# Fitting a nanobody to the surface of Aec77

The nanobody in this tutorial covers a helical stretch of Aec77, a protein from Gammaproteobacteria, along with neighbouring strands and loops and the end of the chain. The structures and binding effects described here may be plausible, but all are computed and none is measured.

Target sequence: MKVTRTDLHRCYSPISFTVIRTTTLTGIRCSTAHITETDNAWLYSLSHQTSDFGESEWIHFTGSGYLLRTDAWSYPVLRLKRLGLSKMFRRLVVTLIRRYGVSLIHLDASAECLPGLPTFNW

Starting nanobody: QGQLVESGGGLVQPGGSLRLSCADAGDIFSSYSMAWYRQAPGKERELVARISSDGSTNYADFVKGRFTISRDNAKSTLYLQMNSLKPEDTAMYYCARNSRPHAPYGYWGQGTRVTVSA

Folding the sequences together gives this model.
């Protein structure tokens, strides 16, 4: 799934029209079986915060999982550590970014598991 | 039918205790992960404690050993024993469970109110 961000400002010049730029994000969808139940409990809490300190902008609850933006912060893995998410979760995020080149991670209970990644029973 | 019903809230003095219960009318209670969340007025819902189907538990840091989560699978009931209550524990307390393996908590009760007044 591609997710785009639109650059909002274009100016019409007398002989040209406004061009709207978009940013394409590359994402991956995989099973919530790749996270621990403990991390799920924390992700749920974090996804329902409305704080202006940017924490709700990186994670969105989707009903059956979470949508994570790895490009919401300059240092996403450090931020995840400060938020109390486990080493296992941080390792998953790094692996997905590095192996698949993604900036958007969709964890979903109905999604298939990725090969070669740990799963947890819960 | 698949609804969670909390009970046991009330008004208590600081230092007091309450035991919250959450009855699950579902048929397969023992297969689910469950948790207690709380929401104080004007604040967002936050995790208090969780318990897996195998009995393993975790607690939020603010609990500091004062609360104990437990489950009775024969009675399809989740519990939260709350000791040494403080005014900052005043909140609506909700129980939650997942609807299937690896799913986020999708089933919630209506909550039970805990008020700790000085």
């Amino acid at each position: 799934m591609k997710v785009t961000r639109t650059d909002l400002h274009r100016c019409y010049s007398p002989i040209s029209f406004t061009v709207i730029r978009t940013t394409t994000l590359t994402g991956i969808r995989c099973s919530t079986a790749h996270i621990t139940e403990t991390d799920n409990a924390w992700l749920y809490s974090l996804s329902h915060q409305t704080s202006d300190f940017g924490e709700s902008e990186w994670i969105h609850f989707t009903g059956s999982g979470y949508l994570l933006r790895t490009d919401a912060w300059s240092y996403p893995v450090l931020r995840l550590k400060r938020l109390g998410l486990s080493k296992m979760f941080r390792r998953l995020v790094v692996t997905l970014i590095r192996r698949y080149g993604v900036s958007l991670i969709h964890l979903d209970a109905s999604a298939e598991c990725l090969p070669g990644l740990p799963t947890f029973n819960w | 039918q698949g609804q969670l019903v909390e009970s046991g809230g009330g008004l208590v003095q600081p230092g007091g205790s309450l035991r919250l219960s959450c009855a699950d009318a579902g048929d397969i209670f023992s297969s689910y992960s469950m948790a207690w969340y709380r929401q104080a007025p004007g604040k967002e819902r936050e995790l208090v404690a969780r318990i897996s189907s195998d009995g393993s538990t975790n607690y939020a840091d603010f609990v500091k050993g004062r609360f104990t989560i437990s489950r009775d699978n024969a009675k399809s009931t989740l519990y939260l024993q709350m000791n040494s209550l403080k005014p900052e524990d005043t909140a609506m307390y909700y129980c939650a469970r997942n609807s299937r393996p690896h799913a986020p908590y999708g089933y919630w009760g209506q909550g039970t109110r805990v008020t700790v007044s000085a």

Numbering runs sequentially along each chain, without an antibody scheme. Aec77 residues are marked "target", and all others belong to the nanobody. Each step alters the parent sequence, meaning the best design so far.

## CDR3 and the target's chain end

Step 1 is His102→Phe. The histidine rests against target Thr32, Ala33 and Trp122, and its backbone hydrogen-bonds to the first and last of these. Is this variant worse at binding than the parent sequence?

Result: Yes, it is predicted to be worse. No reliable bound arrangement emerges. Phenylalanine offers the same backbone groups, so histidine's smaller, polar ring may be what matters.

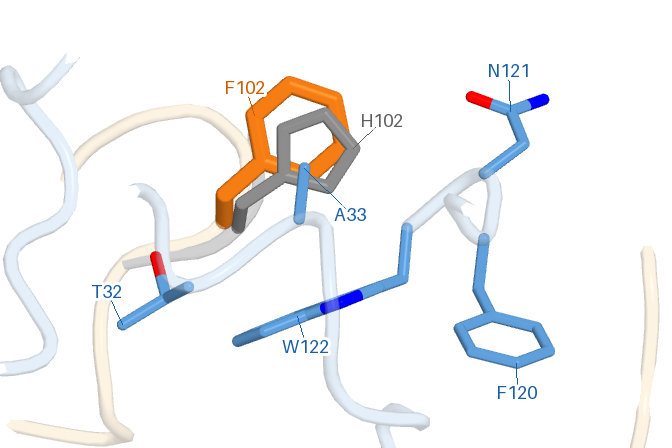
His102→Phe, with the old side chain gray, the new one orange and target residues, including Thr32, Ala33 and Trp122, blue. Only one of the repeated predictions is pictured each time, with dashes for its possible hydrogen bonds; the text goes by what most predictions agree on, which may be fewer bonds.

Step 2 combines His102→Gly with Arg100→Asn, replacing an arginine that hydrogen-bonds to target Ser110. What is the likely effect?

Result: Likely a loss in binding. The variant cannot be placed with confidence. Glycine removes the ring and may loosen the loop, though either replacement could be responsible.

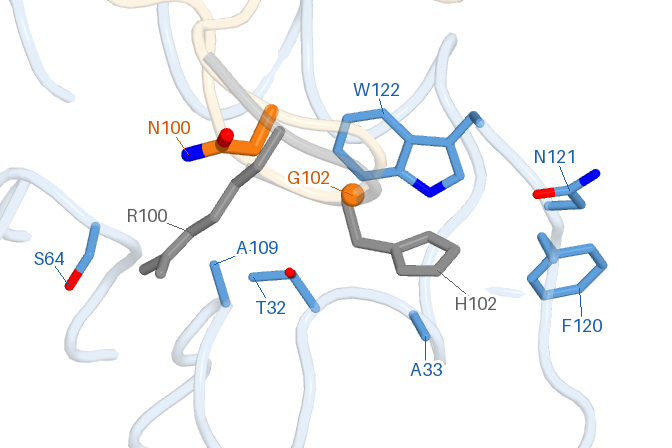
His102→Gly and Arg100→Asn near target Thr32, Ala109 and Trp122.

Step 3 pairs Arg100→Gly with Tyr105→Ile. The old side chains meet target Ser110 and Ala41, respectively. Is binding tightened or loosened?

Result: Loosened, the prediction suggests. There is no dependable complex to explain why, and the two effects cannot be separated.

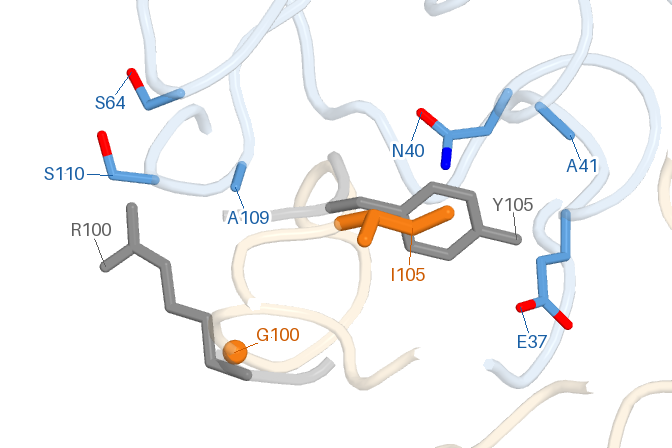
Tyr105→Ile and Arg100→Gly near target Ala41 and Ser110.

## CDR2 against the helix

Step 4 makes Arg50→Tyr and Tyr105→Val. Arg50 forms a salt bridge with target Glu37 and a hydrogen bond with target Thr38, while Tyr105 touches target Ala41. Does this variant bind worse than the parent sequence?

Result: Yes, it is modelled as worse. Its placement is uncertain, so the cause could lie at either position.

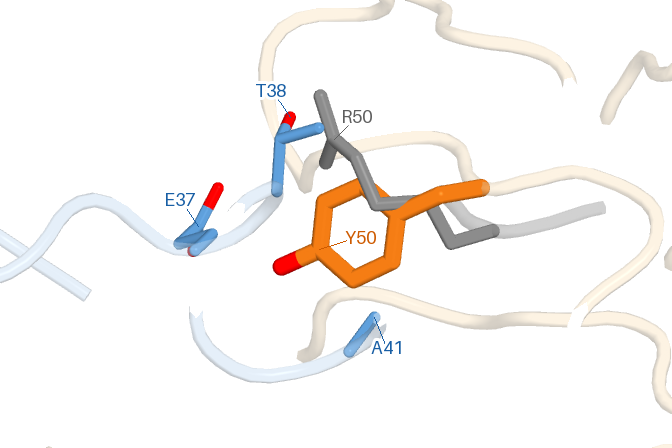
Arg50→Tyr beside target Glu37, Thr38 and Ala41.

Step 5 is Arg50→Leu alone, removing the same salt bridge and hydrogen bond. What effect would you expect?

Result: A large predicted gain, and this becomes the parent sequence. Leu50 still lies against target Glu37 and Thr38, without the polar bonds. Burying a charge means stripping away water, and arginine's bonds may not repay that cost. Leucine can cover the carbon atoms of those target side chains more cheaply.

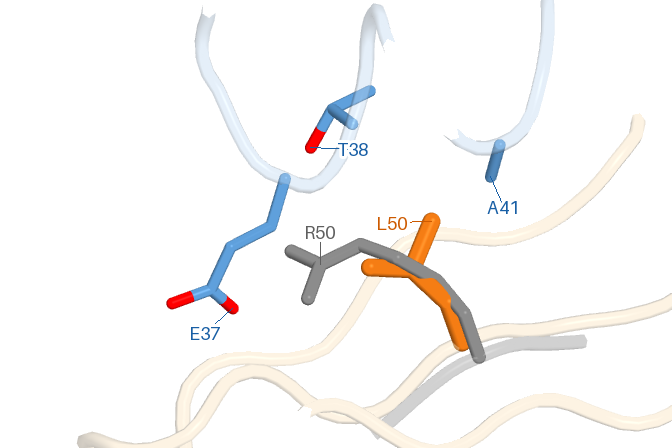
Arg50→Leu beside target Glu37, Thr38 and Ala41.

## CDR3 over the loops and strands

Step 6 is Arg100→Ile, replacing the side chain that bonds to target Ser110. Does binding tighten or loosen?

Result: Seemingly neither, as modelled, so the parent sequence stays. Ile100 finds no lasting partner, and Leu50 loses contact with target Glu37. The arginine's hydrogen bond appears to contribute little.

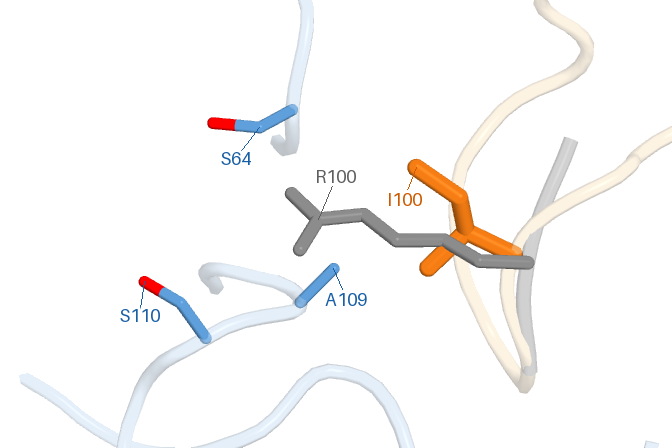
Arg100→Ile near target Ser64, Ala109 and Ser110.

Step 7 is Pro104→His. The proline nestles against target Phe61, Ser64, Gly65 and Tyr66. Is the variant a poorer binder than the parent sequence?

Result: Yes, far poorer by prediction. It has no trustworthy bound position. A larger, polar ring may fit this partly aromatic patch badly, and the loop also loses proline's backbone restraint.

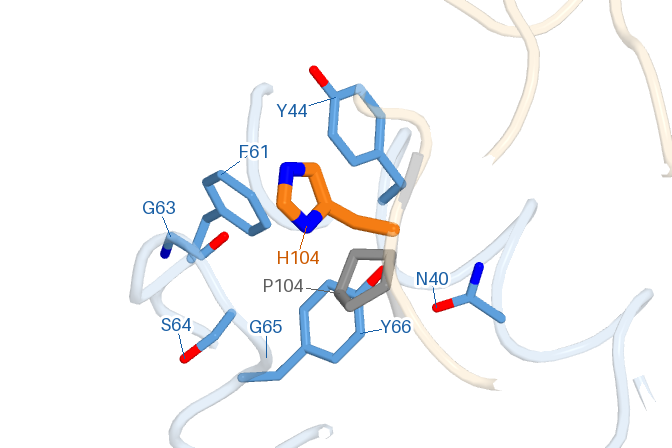
Pro104→His near target Phe61, Ser64, Gly65 and Tyr66.

Step 8 is Ala103→Gly. The alanine only grazes target Thr32, Asn40, Ala109 and Trp122. What is the likely effect?

Result: A large computed loss. Gly103 holds no steady contact. Asn98 gains hydrogen bonds to target Glu37 and Asn40, and Arg100 switches from target Ser110 to target Ser31. Meanwhile, His102 loses its backbone bond to target Thr32, and Leu50 its contact with target Glu37. Glycine's flexibility may let the loop rearrange, which would explain how such a lightly touching residue can matter.

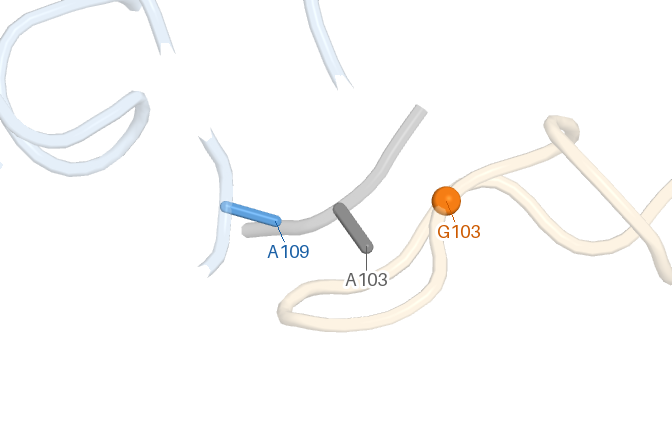
Ala103→Gly beside target Ala109.

## Across CDR2 and CDR3

Step 9 combines Leu50→Lys with Pro101→Phe. The leucine covers target Glu37 and Thr38, and the proline brushes target Trp122. Is binding tightened or loosened?

Result: Greatly loosened, going by the prediction. No convincing complex emerges. Returning a charge to position 50 could be costly, as could losing a proline that shapes CDR3.

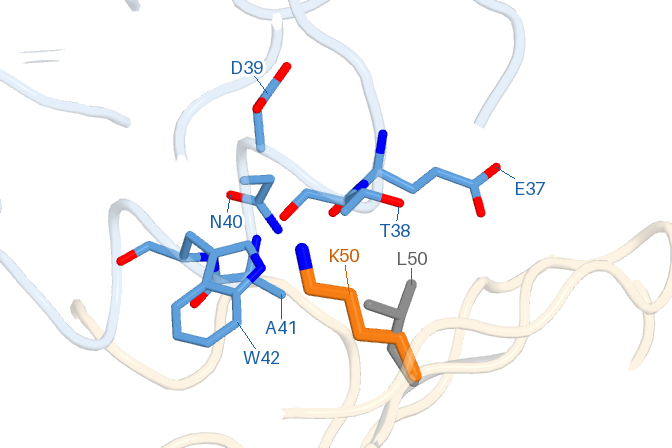
Leu50→Lys, overlaid on the earlier design's pose, near target Glu37, Thr38 and Ala41.

Step 10 makes Ser53→Val and Tyr105→Ile. In the parent sequence, Ser53 hydrogen-bonds to target Glu37 through both backbone and side chain, and Tyr105 rests on target Ala41. Is this variant worse at binding?

Result: No, it is predicted to be better, and both replacements join Leu50 in the parent sequence. Val53 has no stable contact, while Ile105 settles against target Tyr44. New hydrogen bonds link the Arg45 backbone to target Gln49, His102 to the backbone of target Phe120, and the Ala103 backbone to target Asn40.

The nanobody may be seating itself better overall, but neither replacement can take sole credit. Ile105 also appeared in the unfavorable step 3, so its context seems to matter.

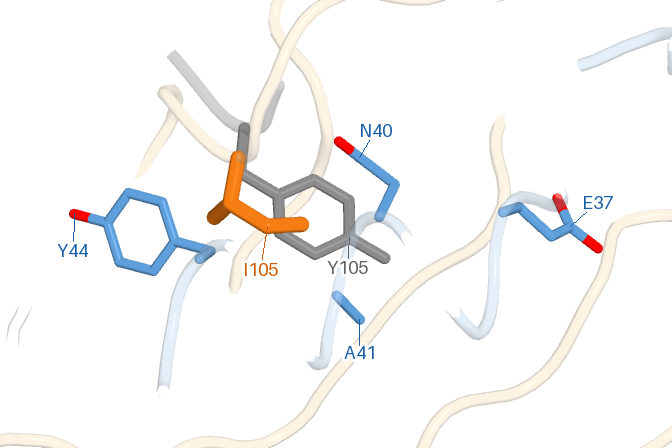
Tyr105→Ile near target Asn40, Ala41 and Tyr44.

Step 11 pairs Asn98→Ser with Pro104→Ser. Asn98 leans on target Trp122, and Pro104 occupies the patch around target Phe61 and Tyr66. What is likely to happen?

Result: A large loss in binding is expected. The bound arrangement is unresolved. Serine supplies neither proline's rigidity nor its nonpolar surface, although shortening residue 98 may contribute too.

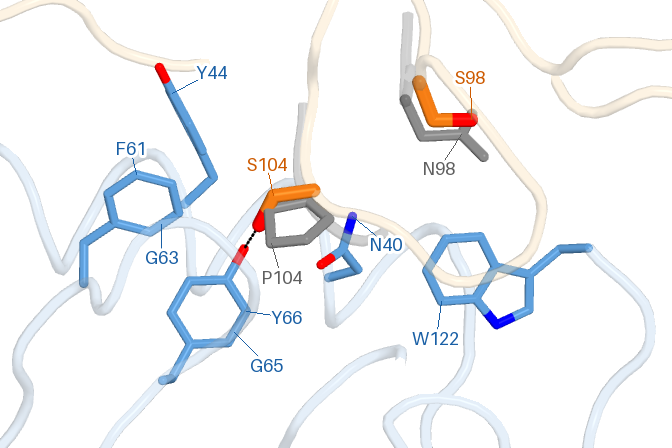
Pro104→Ser and Asn98→Ser near target Phe61, Tyr66 and Trp122.

Step 12 makes Ser52→Ala and Arg100→Lys. The old residues hydrogen-bond to target Glu37 and Ser110, respectively. Does binding tighten or loosen?

Result: Apparently neither in the prediction, and the parent sequence is kept. Ala52 still touches target Glu37, while Lys100 has no consistent partner. Both hydrogen bonds seem dispensable, perhaps because water can satisfy those target groups.

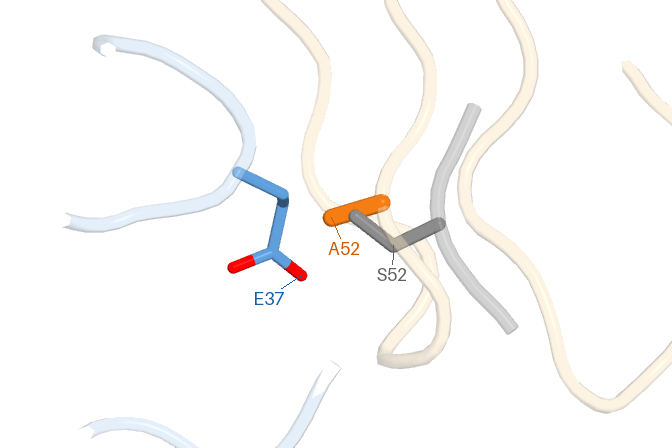
Ser52→Ala beside target Glu37.

Step 13 is Pro104→Ile, at the contact with target Phe61, Ser64, Gly65 and Tyr66. Does the variant bind worse than the parent sequence?

Result: Yes, far worse as computed. Ile104 keeps those neighbours and adds target Tyr44. Elsewhere, Tyr37 and Arg45 lose their hydrogen bonds to target Ala41 and Gln49, and Asn98 parts from target Trp122. Nonpolar character alone seems insufficient here. Proline's compact ring probably lets the rest of the interface close.

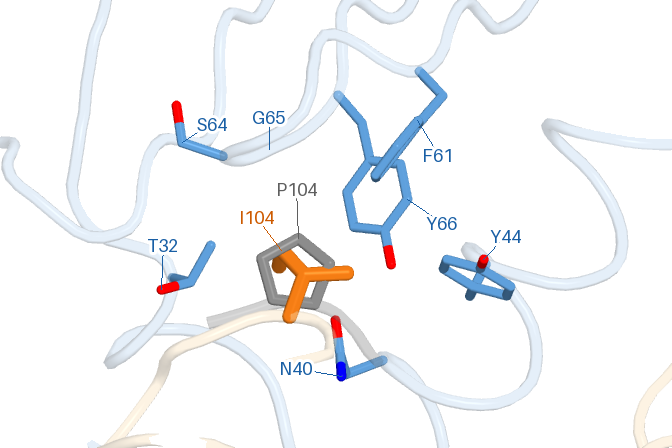
Pro104→Ile near target Tyr44, Phe61 and Tyr66.

## The helix face and its rim

Step 14 makes Leu50→Arg and Ile105→Tyr, restoring two starting residues while keeping Val53. The leucine contacts target Glu37 and Thr38, and the isoleucine target Tyr44. What is the likely effect?

Result: A large drop in predicted binding. The variant has no reliable placement. This agrees with step 5 and suggests that Val53 alone cannot sustain the gains.

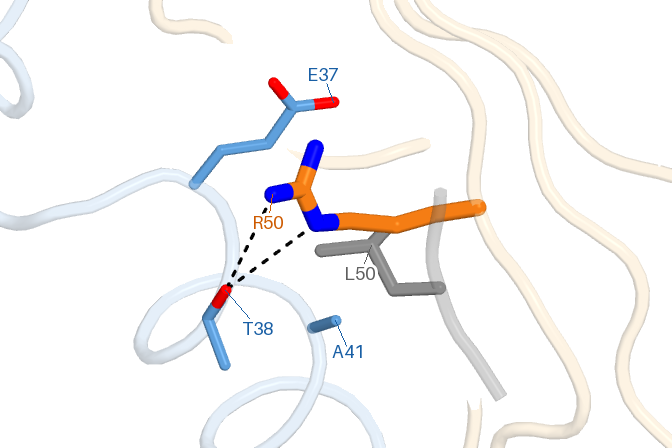
Leu50→Arg beside target Glu37, Thr38 and Ala41.

Step 15 combines Leu50→Phe, over target Glu37 and Thr38, with Arg100→Ser, at the bond to target Ser110. Is binding tightened or loosened?

Result: Neither, as modelled, so the parent sequence stands. Phe50 keeps leucine's contacts and also reaches target Ala41. Ser100 makes no lasting contact, and Ser52 loses its bond to target Glu37. Position 50 seems to tolerate a larger nonpolar side chain.

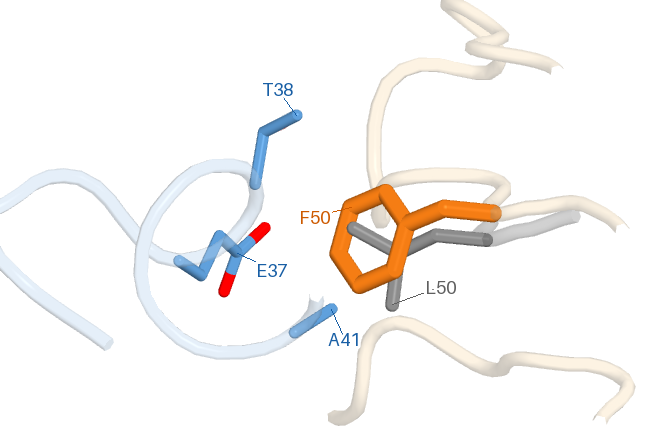
Leu50→Phe beside target Glu37, Thr38 and Ala41.

Step 16 is Tyr59→Trp, at a residue that just skims target Trp42. Is this variant worse at binding than the parent sequence?

Result: No, they are predicted to be comparable, and the replacement is not kept. Trp59 makes no steady contact with the target, so its extra surface probably goes unused.

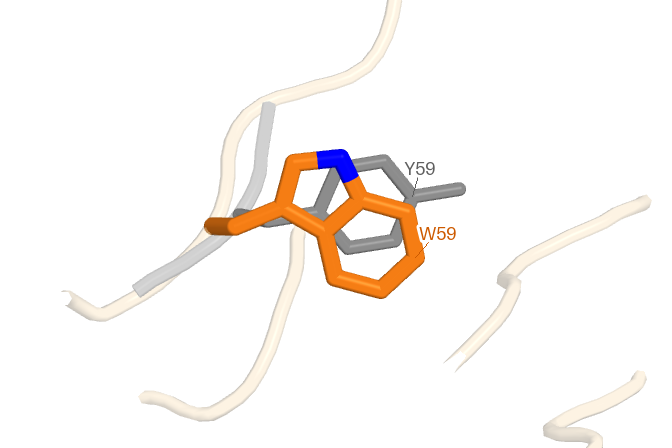
Tyr59→Trp, with no target residue close enough to be drawn.

## The whole interface

The best design comes from step 10 and carries Arg50→Leu, Ser53→Val and Tyr105→Ile. It is predicted to bind far better than the starting nanobody, and its interface is modelled with confidence.

Final nanobody: QGQLVESGGGLVQPGGSLRLSCADAGDIFSSYSMAWYRQAPGKERELVALISVDGSTNYADFVKGRFTISRDNAKSTLYLQMNSLKPEDTAMYYCARNSRPHAPIGYWGQGTRVTVSA

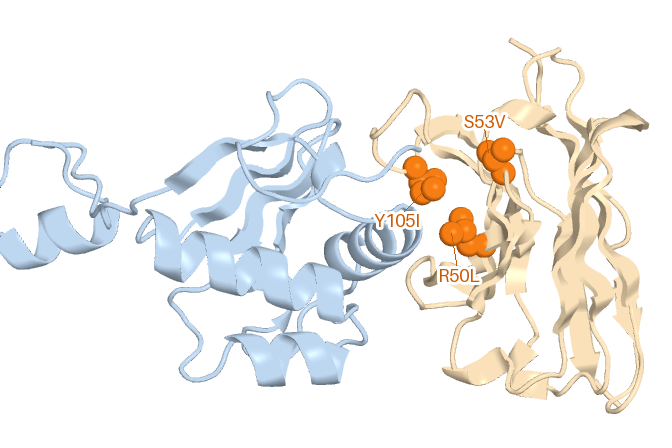
The final complex, with the target pale blue, the nanobody pale orange and the side chains that differ from the start as orange spheres.

Against Aec77, the predictions favor a nonpolar side chain at position 50, even beside the acidic target Glu37. Leucine has the clearest support, and phenylalanine appears tolerated. In CDR3 they favor keeping His102 against the target's chain end, Ala103 beside it, and compact, rigid Pro104 against target Phe61 and Tyr66. Ile105 on target Tyr44 is favored together with Val53. Framework residues Tyr37, Leu47 and Trp108 also cover the helix, though their preferences are untested.

Positions 52, 59 and 100 appear more forgiving. The predictions argue against a positive charge at position 50, phenylalanine or glycine at 102, glycine at 103, and every replacement tried at 104.